The target was a transcriptional regulator from Actinomycetes. Its binding site was a largely hydrophobic surface of strands and loops, bordered by charged and polar side chains.

Target sequence: MALRGGTRFVVRFEDVFPAGCALVPESMGEVEDYDEKTGRRSPAKDKVTGQRVWQVRVMDLDPELGKRSRETTVKISADYQPVPPTGAPFEAVEFDGMTVTPYVSNNGRMAYSLRATGLRAPAGVTKKAAA

The starting design, a 65-residue minibinder with three helices: SPEEFVRLLSIADQNGVEGVKILIEALRQLREALKAQGMSPIDAKFFKIFDRYFKRKLREAEANQ

A model of the two together, with the target as the first chain:
Amino acid sequence: MALRGGTRFVVRFEDVFPAGCALVPESMGEVEDYDEKTGRRSPAKDKVTGQRVWQVRVMDLDPELGKRSRETTVKISADYQPVPPTGAPFEAVEFDGMTVTPYVSNNGRMAYSLRATGLRAPAGVTKKAAA
Amino acid sequence: SPEEFVRLLSIADQNGVEGVKILIEALRQLREALKAQGMSPIDAKFFKIFDRYFKRKLREAEANQ
Repeated sequence: MALRGGTRFVVRFEDVFPAGCALVPESMGEVEDYDEKTGRRSPAKDKVTGQRVWQVRVMDLDPELGKRSRETTVKISADYQPVPPTGAPFEAVEFDGMTVTPYVSNNGRMAYSLRATGLRAPAGVTKKAAA
Repeated sequence: SPEEFVRLLSIADQNGVEGVKILIEALRQLREALKAQGMSPIDAKFFKIFDRYFKRKLREAEANQ
């Protein structure tokens, strides 16, 4: 009998996106399961929380990343579709309740699945970096 | 290997001092192996996160002794 599922590490938003991130326009959507036996699609559920799962793409604003490495997906477990704070294209956001799950991709490299429980407007105070 | 590290995370989800020490060493070994192959900036970021997490867990476990 094989155990399934990855370990979810609770992490801080600031550690995952130290330069912040911006929402990719029109990328929010509901994640669905596909039942191969019936051909039906149904809402995916988070196996830990039982809530519906949404996904969105973000651009990591870290200047040290290559341009194509900046875009990534965050899955959000919530009962209702998350609403962006302003709706502006590429608005800056922060994520609540972040976890990361390390796994091995099909090519044998490390990969990281990002999850959250919601999104919010960035804190109005961003100047507290200590020297 | 990446597969061994991920498997250890799933199996050693116990927070005892010895389990945490095993995970810290496994992370160190994997980081060195990835550096030899060309470690990505994304790998470096998350390895810092995991290293900080496990070292904090070790300190907490030792304080409860």

All structures and binding outcomes described here were computed, and none was measured in an experiment.

At the start, binder helix 1 lay against target F9, P102, Y103, V104 and M110, and helix 2 also reached M110. Helix 3 placed F46 and F50 on the patch around target V100 and Y112, while its K45 formed a salt bridge with target D60. Each mutant carried substitutions in the binder and was made from the current lead, initially this starting design.

Computed against the current lead, D43A, Y53M and F54S together were flat for binding. In helix 3, A43 gave up a salt bridge with target R109 and a hydrogen bond to target Y112, and S54 lost contact with target F9. M53 kept the tyrosine's contact with target F9 and added V11. The binder shifted, and new contacts, including a hydrogen bond from its S10 to target T7, may have offset the losses. The mutant was set aside.

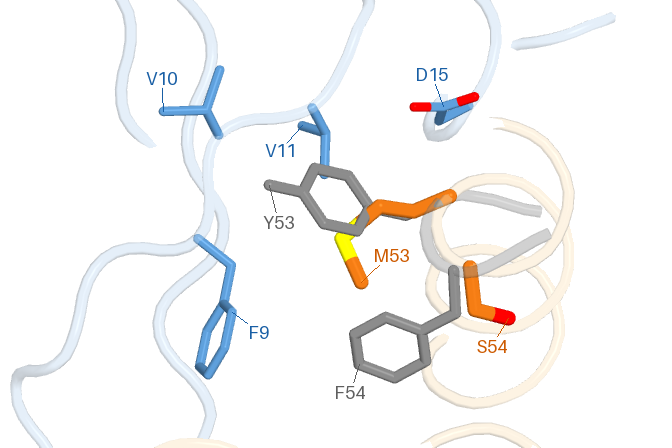
Y53M and F54S near target F9, V10, V11 and D15, with the old binder laid onto the new pose, old side chains in gray, new ones in orange and target residues in blue. In every panel, a dashed line is a polar contact in that particular model; the discussion ignores those that don't recur across predictions.

With the current lead as the baseline, E3Y, V6A and L30A left predicted affinity about level and were not kept. Y3 rested on target V104 as the glutamate had. The short alanines lost the contacts of binder V6 with target Y103, V104 and M110, and of binder L30 with M110. Binder L34 and F47 now met that methionine, perhaps compensating.

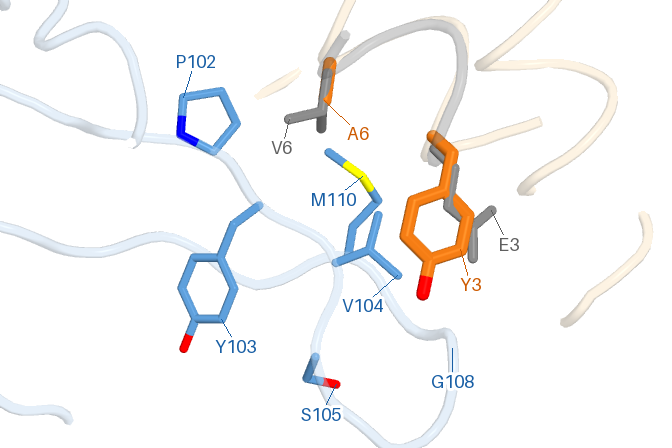
V6A and E3Y beside target P102, Y103, V104 and M110.

The I49V mutant was predicted to bind about as well as the current lead, which stayed in place. Shorter by one carbon, this helix 3 side chain traded target D15 and V16 for V11, apparently an even exchange.

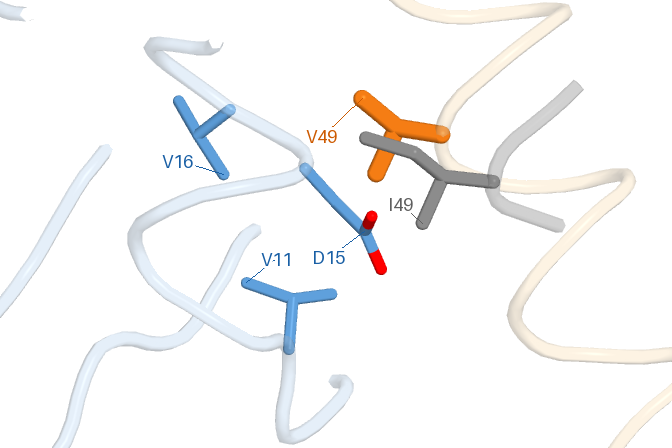
I49V with target V11, D15 and V16.

Y53F, within the binding face of helix 3, had a neutral influence on modelled binding and was not retained. Either ring lay against target F9, suggesting that the tyrosine hydroxyl contributed little.

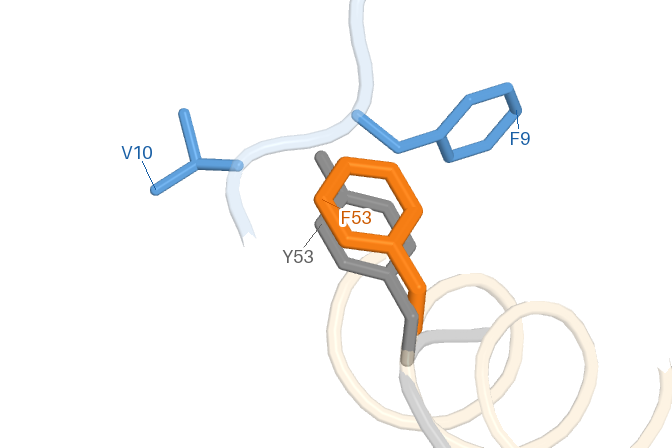
Y53F beside target F9 and V10.

For P41E, the prediction was a tighter binder than the current lead. Proline, near the start of helix 3, had touched target L65. Glutamate preserved that contact and added hydrogen bonds to target S69 and the backbone of G66. A carboxylate can accept hydrogen bonds that a proline ring cannot, which plausibly secured this end of the helix. Binder I42 also moved from target L65 to S69. This mutant became the current lead.

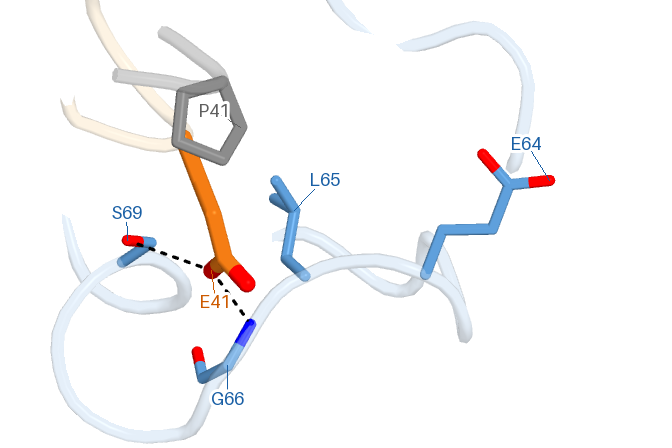
P41E among target E64, L65, G66 and S69.

With E3R, S10E and Y53L added, predicted binding went up by a large margin. The contacts changed too little to explain why. In helix 1, R3 still met target V104, and position 10 grazed target M1 instead of T7. In helix 3, L53 remained on target F9. Elsewhere, binder P2 gained contact with target R109. No single substitution could be credited, and all three joined P41E in the new current lead.

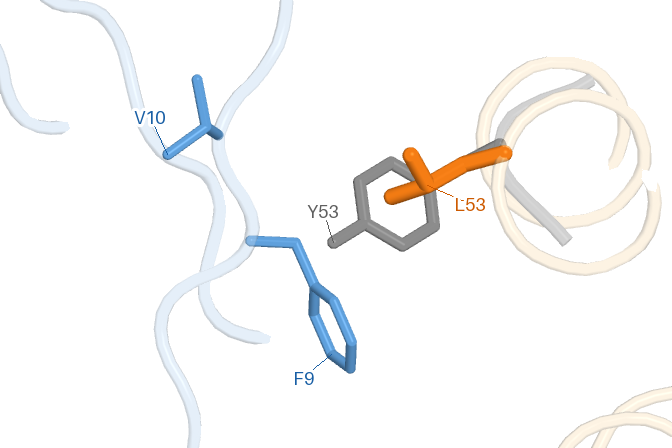
Y53L next to target F9 and V10.

Computed against this lead, F50M was strongly negative for binding, and it was discarded. The helix 3 phenylalanine had nestled among target F9, V100, P102 and Y112, whereas methionine only brushed V100 and the binder shifted. A flexible chain, although hydrophobic, apparently could not replace the broad ring.

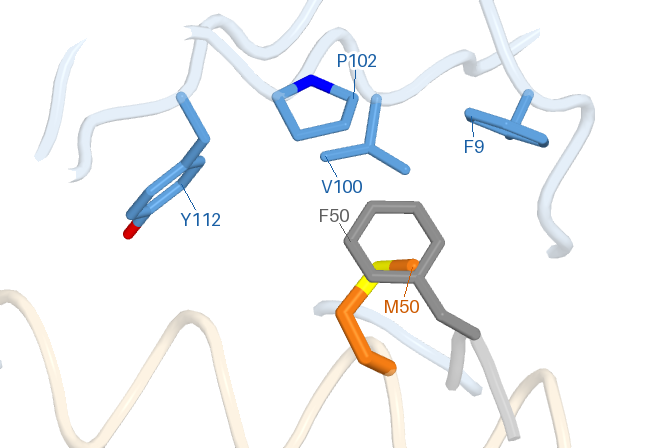
F50M amid target F9, V100, P102 and Y112.

Relative to the current lead, I42E greatly lowered expected affinity. Isoleucine in helix 3 had sat against target S69 and Y112, but glutamate kept only a faint contact with S69 in a displaced pose. Putting a charge where a nonpolar side chain had covered the tyrosine was probably costly, and I42 was retained.

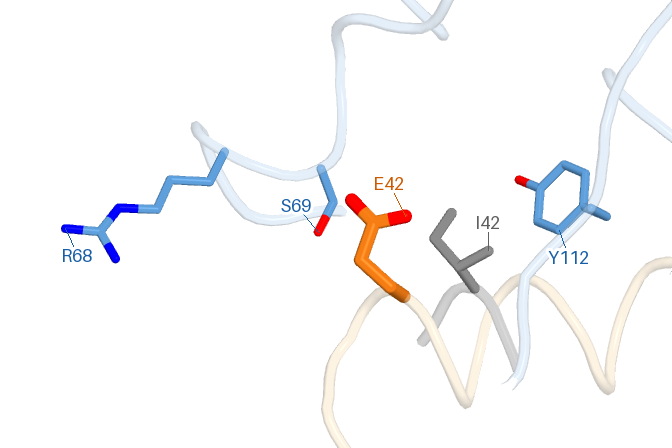
I42E near target R68, S69 and Y112.

The D43E mutant was predicted to bind worse and was dropped. In the current lead, the aspartate hydrogen-bonded to target Y112. The longer glutamate instead formed a salt bridge with target R109 and a hydrogen bond to the backbone of M110. The binder moved and its F5 left target P102 and M110, so the new polar contacts may have come at the expense of packing.

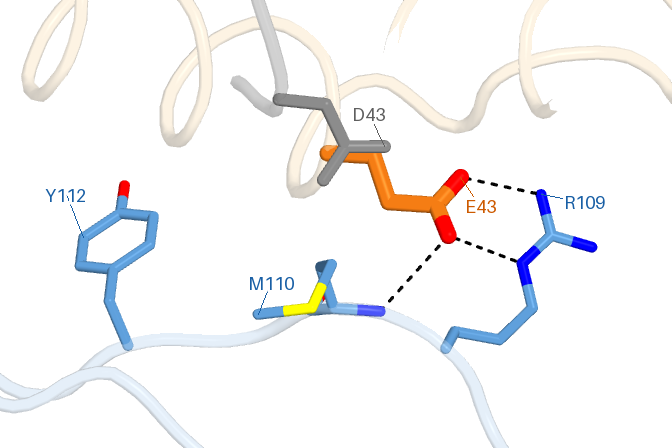
D43E with target R109, M110 and Y112.

D13A, within the binding region of helix 1, strongly disfavored modelled binding and was not kept. Aspartate had touched target L3, while alanine met target F9 in an altered pose. Binder P2, F5 and L34 also lost contacts, hinting that D13 had helped to position the whole bundle.

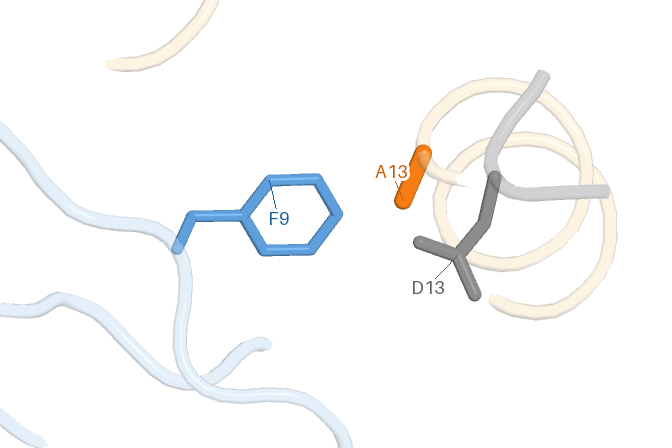
D13A and target F9, with the old binder laid onto the new pose.

For F54D, the prediction was a far looser binder, and the current lead stood. The helix 3 phenylalanine had leaned on target F9, but the mutant could not be placed reliably, so its contacts were unknown. Because serine had been tolerated here in an earlier combination, the cost may have come from a charge beside a hydrophobic surface more than from losing the ring.

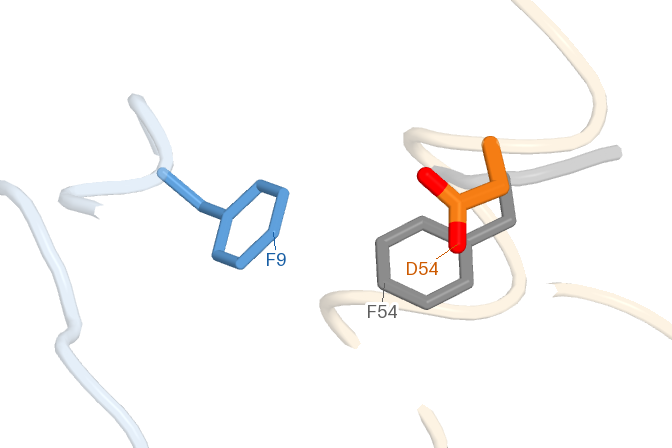
F54D and target F9, with the mutant laid onto the earlier design's pose.

With L9Y, predicted binding went down sharply, so leucine stayed in helix 1. Tyrosine preserved the contact with target F9 and added T7, but binder P2, V6 and L34 lost their contacts with target R109, V104 and M110, respectively. The larger ring may have disturbed the fit farther along the interface.

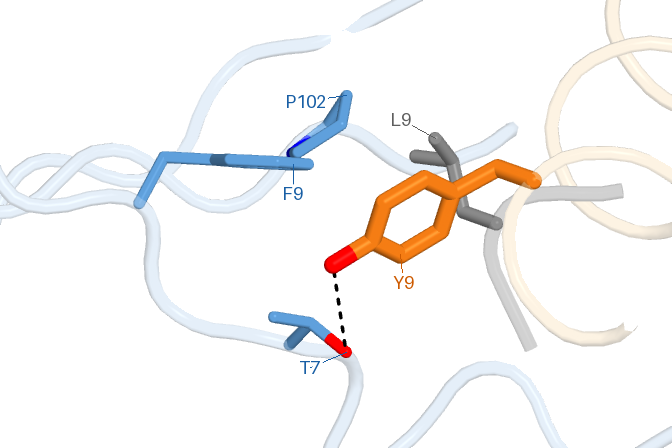
L9Y among target T7, F9 and P102.

Computed against the current lead, L30M was strongly negative for binding and was set aside. Leucine in helix 2 had reached target M110, whereas methionine found no lasting contact, and binder L34 lost M110 too. Alanine had been tolerated here alongside other substitutions in the starting design, so the lost contact at position 30 did not by itself explain the result.

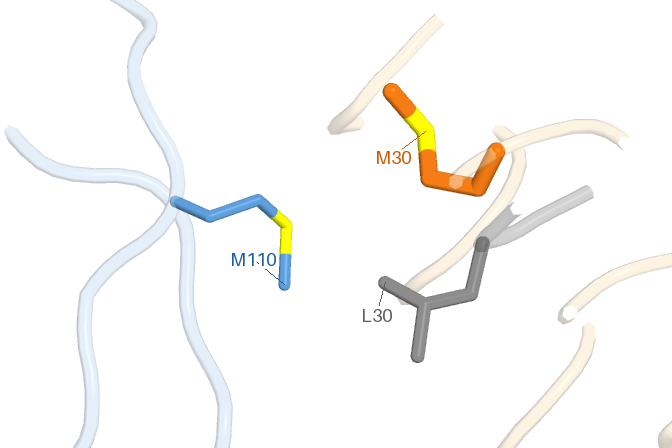
L30M beside target M110.

Taking the current lead as the baseline, G38Y greatly lowered predicted affinity and was rejected. In the loop between helices 2 and 3, the glycine backbone had hydrogen-bonded to target R109, which tyrosine only skimmed. Glycine permits backbone angles that are difficult for other residues, and this turn may have needed them.

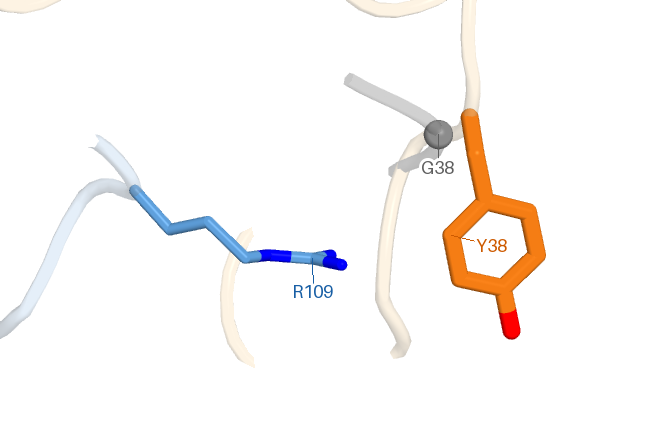
G38Y next to target R109.

The mutant combining V6L, F47V and F50M was expected to bind worse and was not adopted. In helix 1, L6 added target L3, P102 and M110 to the valine's contacts with Y103 and V104. Position 47 had no consistent contact before or after, while M50 lost the phenylalanine's whole patch and the binder shifted. The decline was milder than with F50M alone, but any compensation could not be assigned to V6L or F47V separately.

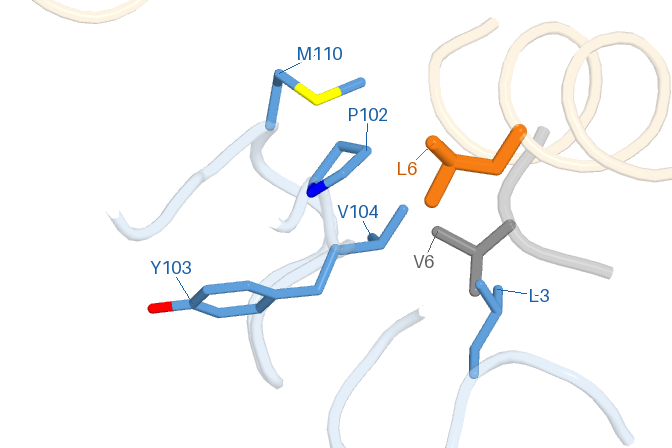
V6L among target L3, P102, Y103, V104 and M110.

Together, I11V, K45Q and L53F strongly disfavored computed binding, leaving the current lead unchanged. Position 11 in helix 1 made no regular target contact either way, and F53 met target V11 as well as F9. Binder K45 had paired with target D60 and hydrogen-bonded to the backbone of V16, whereas neutral glutamine lay on target Y112 in a changed pose. Losing the charge pair was a plausible cause, although K45Q was never tested alone.

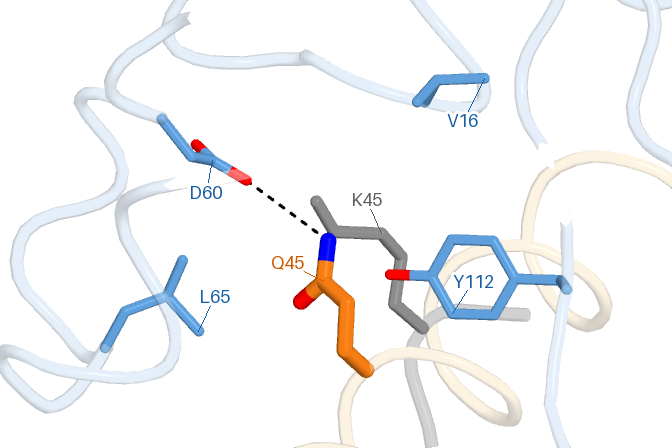
K45Q with target V16, D60, L65 and Y112.

For D43V, the prediction was a much looser binder than the current lead, and aspartate was kept. The valine side chain could not hydrogen-bond to target Y112 and only grazed target M110 as the binder moved. Together with D43E, this suggested that the lead relied on a short acceptor here, though the starting design had tolerated alanine in combination.

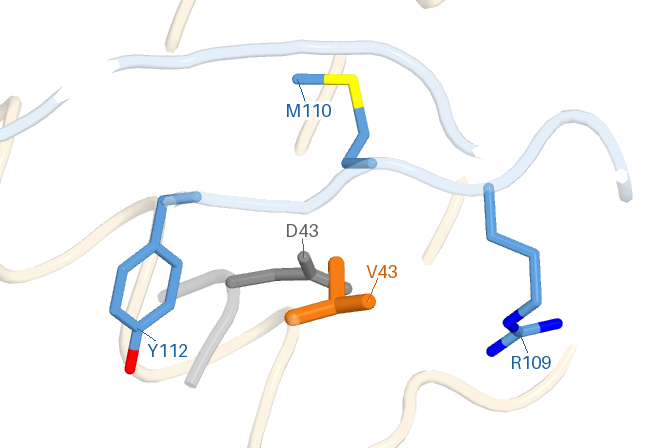
D43V near target R109, M110 and Y112.

The best design overall carried E3R, S10E, P41E and Y53L. It was predicted to bind far better than the starting design, with a confidently modelled interface.

Final sequence: SPREFVRLLEIADQNGVEGVKILIEALRQLREALKAQGMSEIDAKFFKIFDRLFKRKLREAEANQ

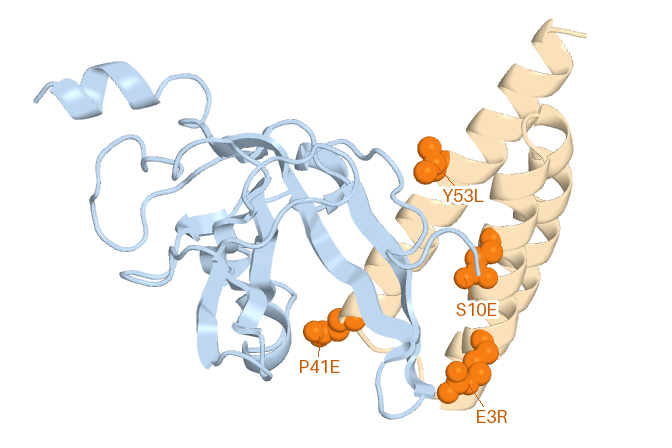
The final complex, with the target in pale blue, the binder in pale orange and the side chains that differ from the start as orange spheres.

The predictions favored an aromatic center on helix 3, with binder F50 among target F9, V100, P102 and Y112, and binder F46, which was never varied, on target V100, Y112 and L114. Nonpolar side chains surrounded it: binder I42 on target Y112, binder L9, L53 and F54 on target F9, and binder F5, L30 and L34 on target M110.

At the rim, they favored glutamate at binder position 41 for target G66 and S69, aspartate at 43 for target Y112, aspartate at 13, glycine at 38 and probably lysine at 45 for target D60. Binder R3, E10 and L53 were supported only as a set. The changes to avoid were negative charge at binder positions 42 and 54, tyrosine at 9 and 38, and methionine at 30 and 50. New local contacts were seldom predicted to help when packing elsewhere was disturbed.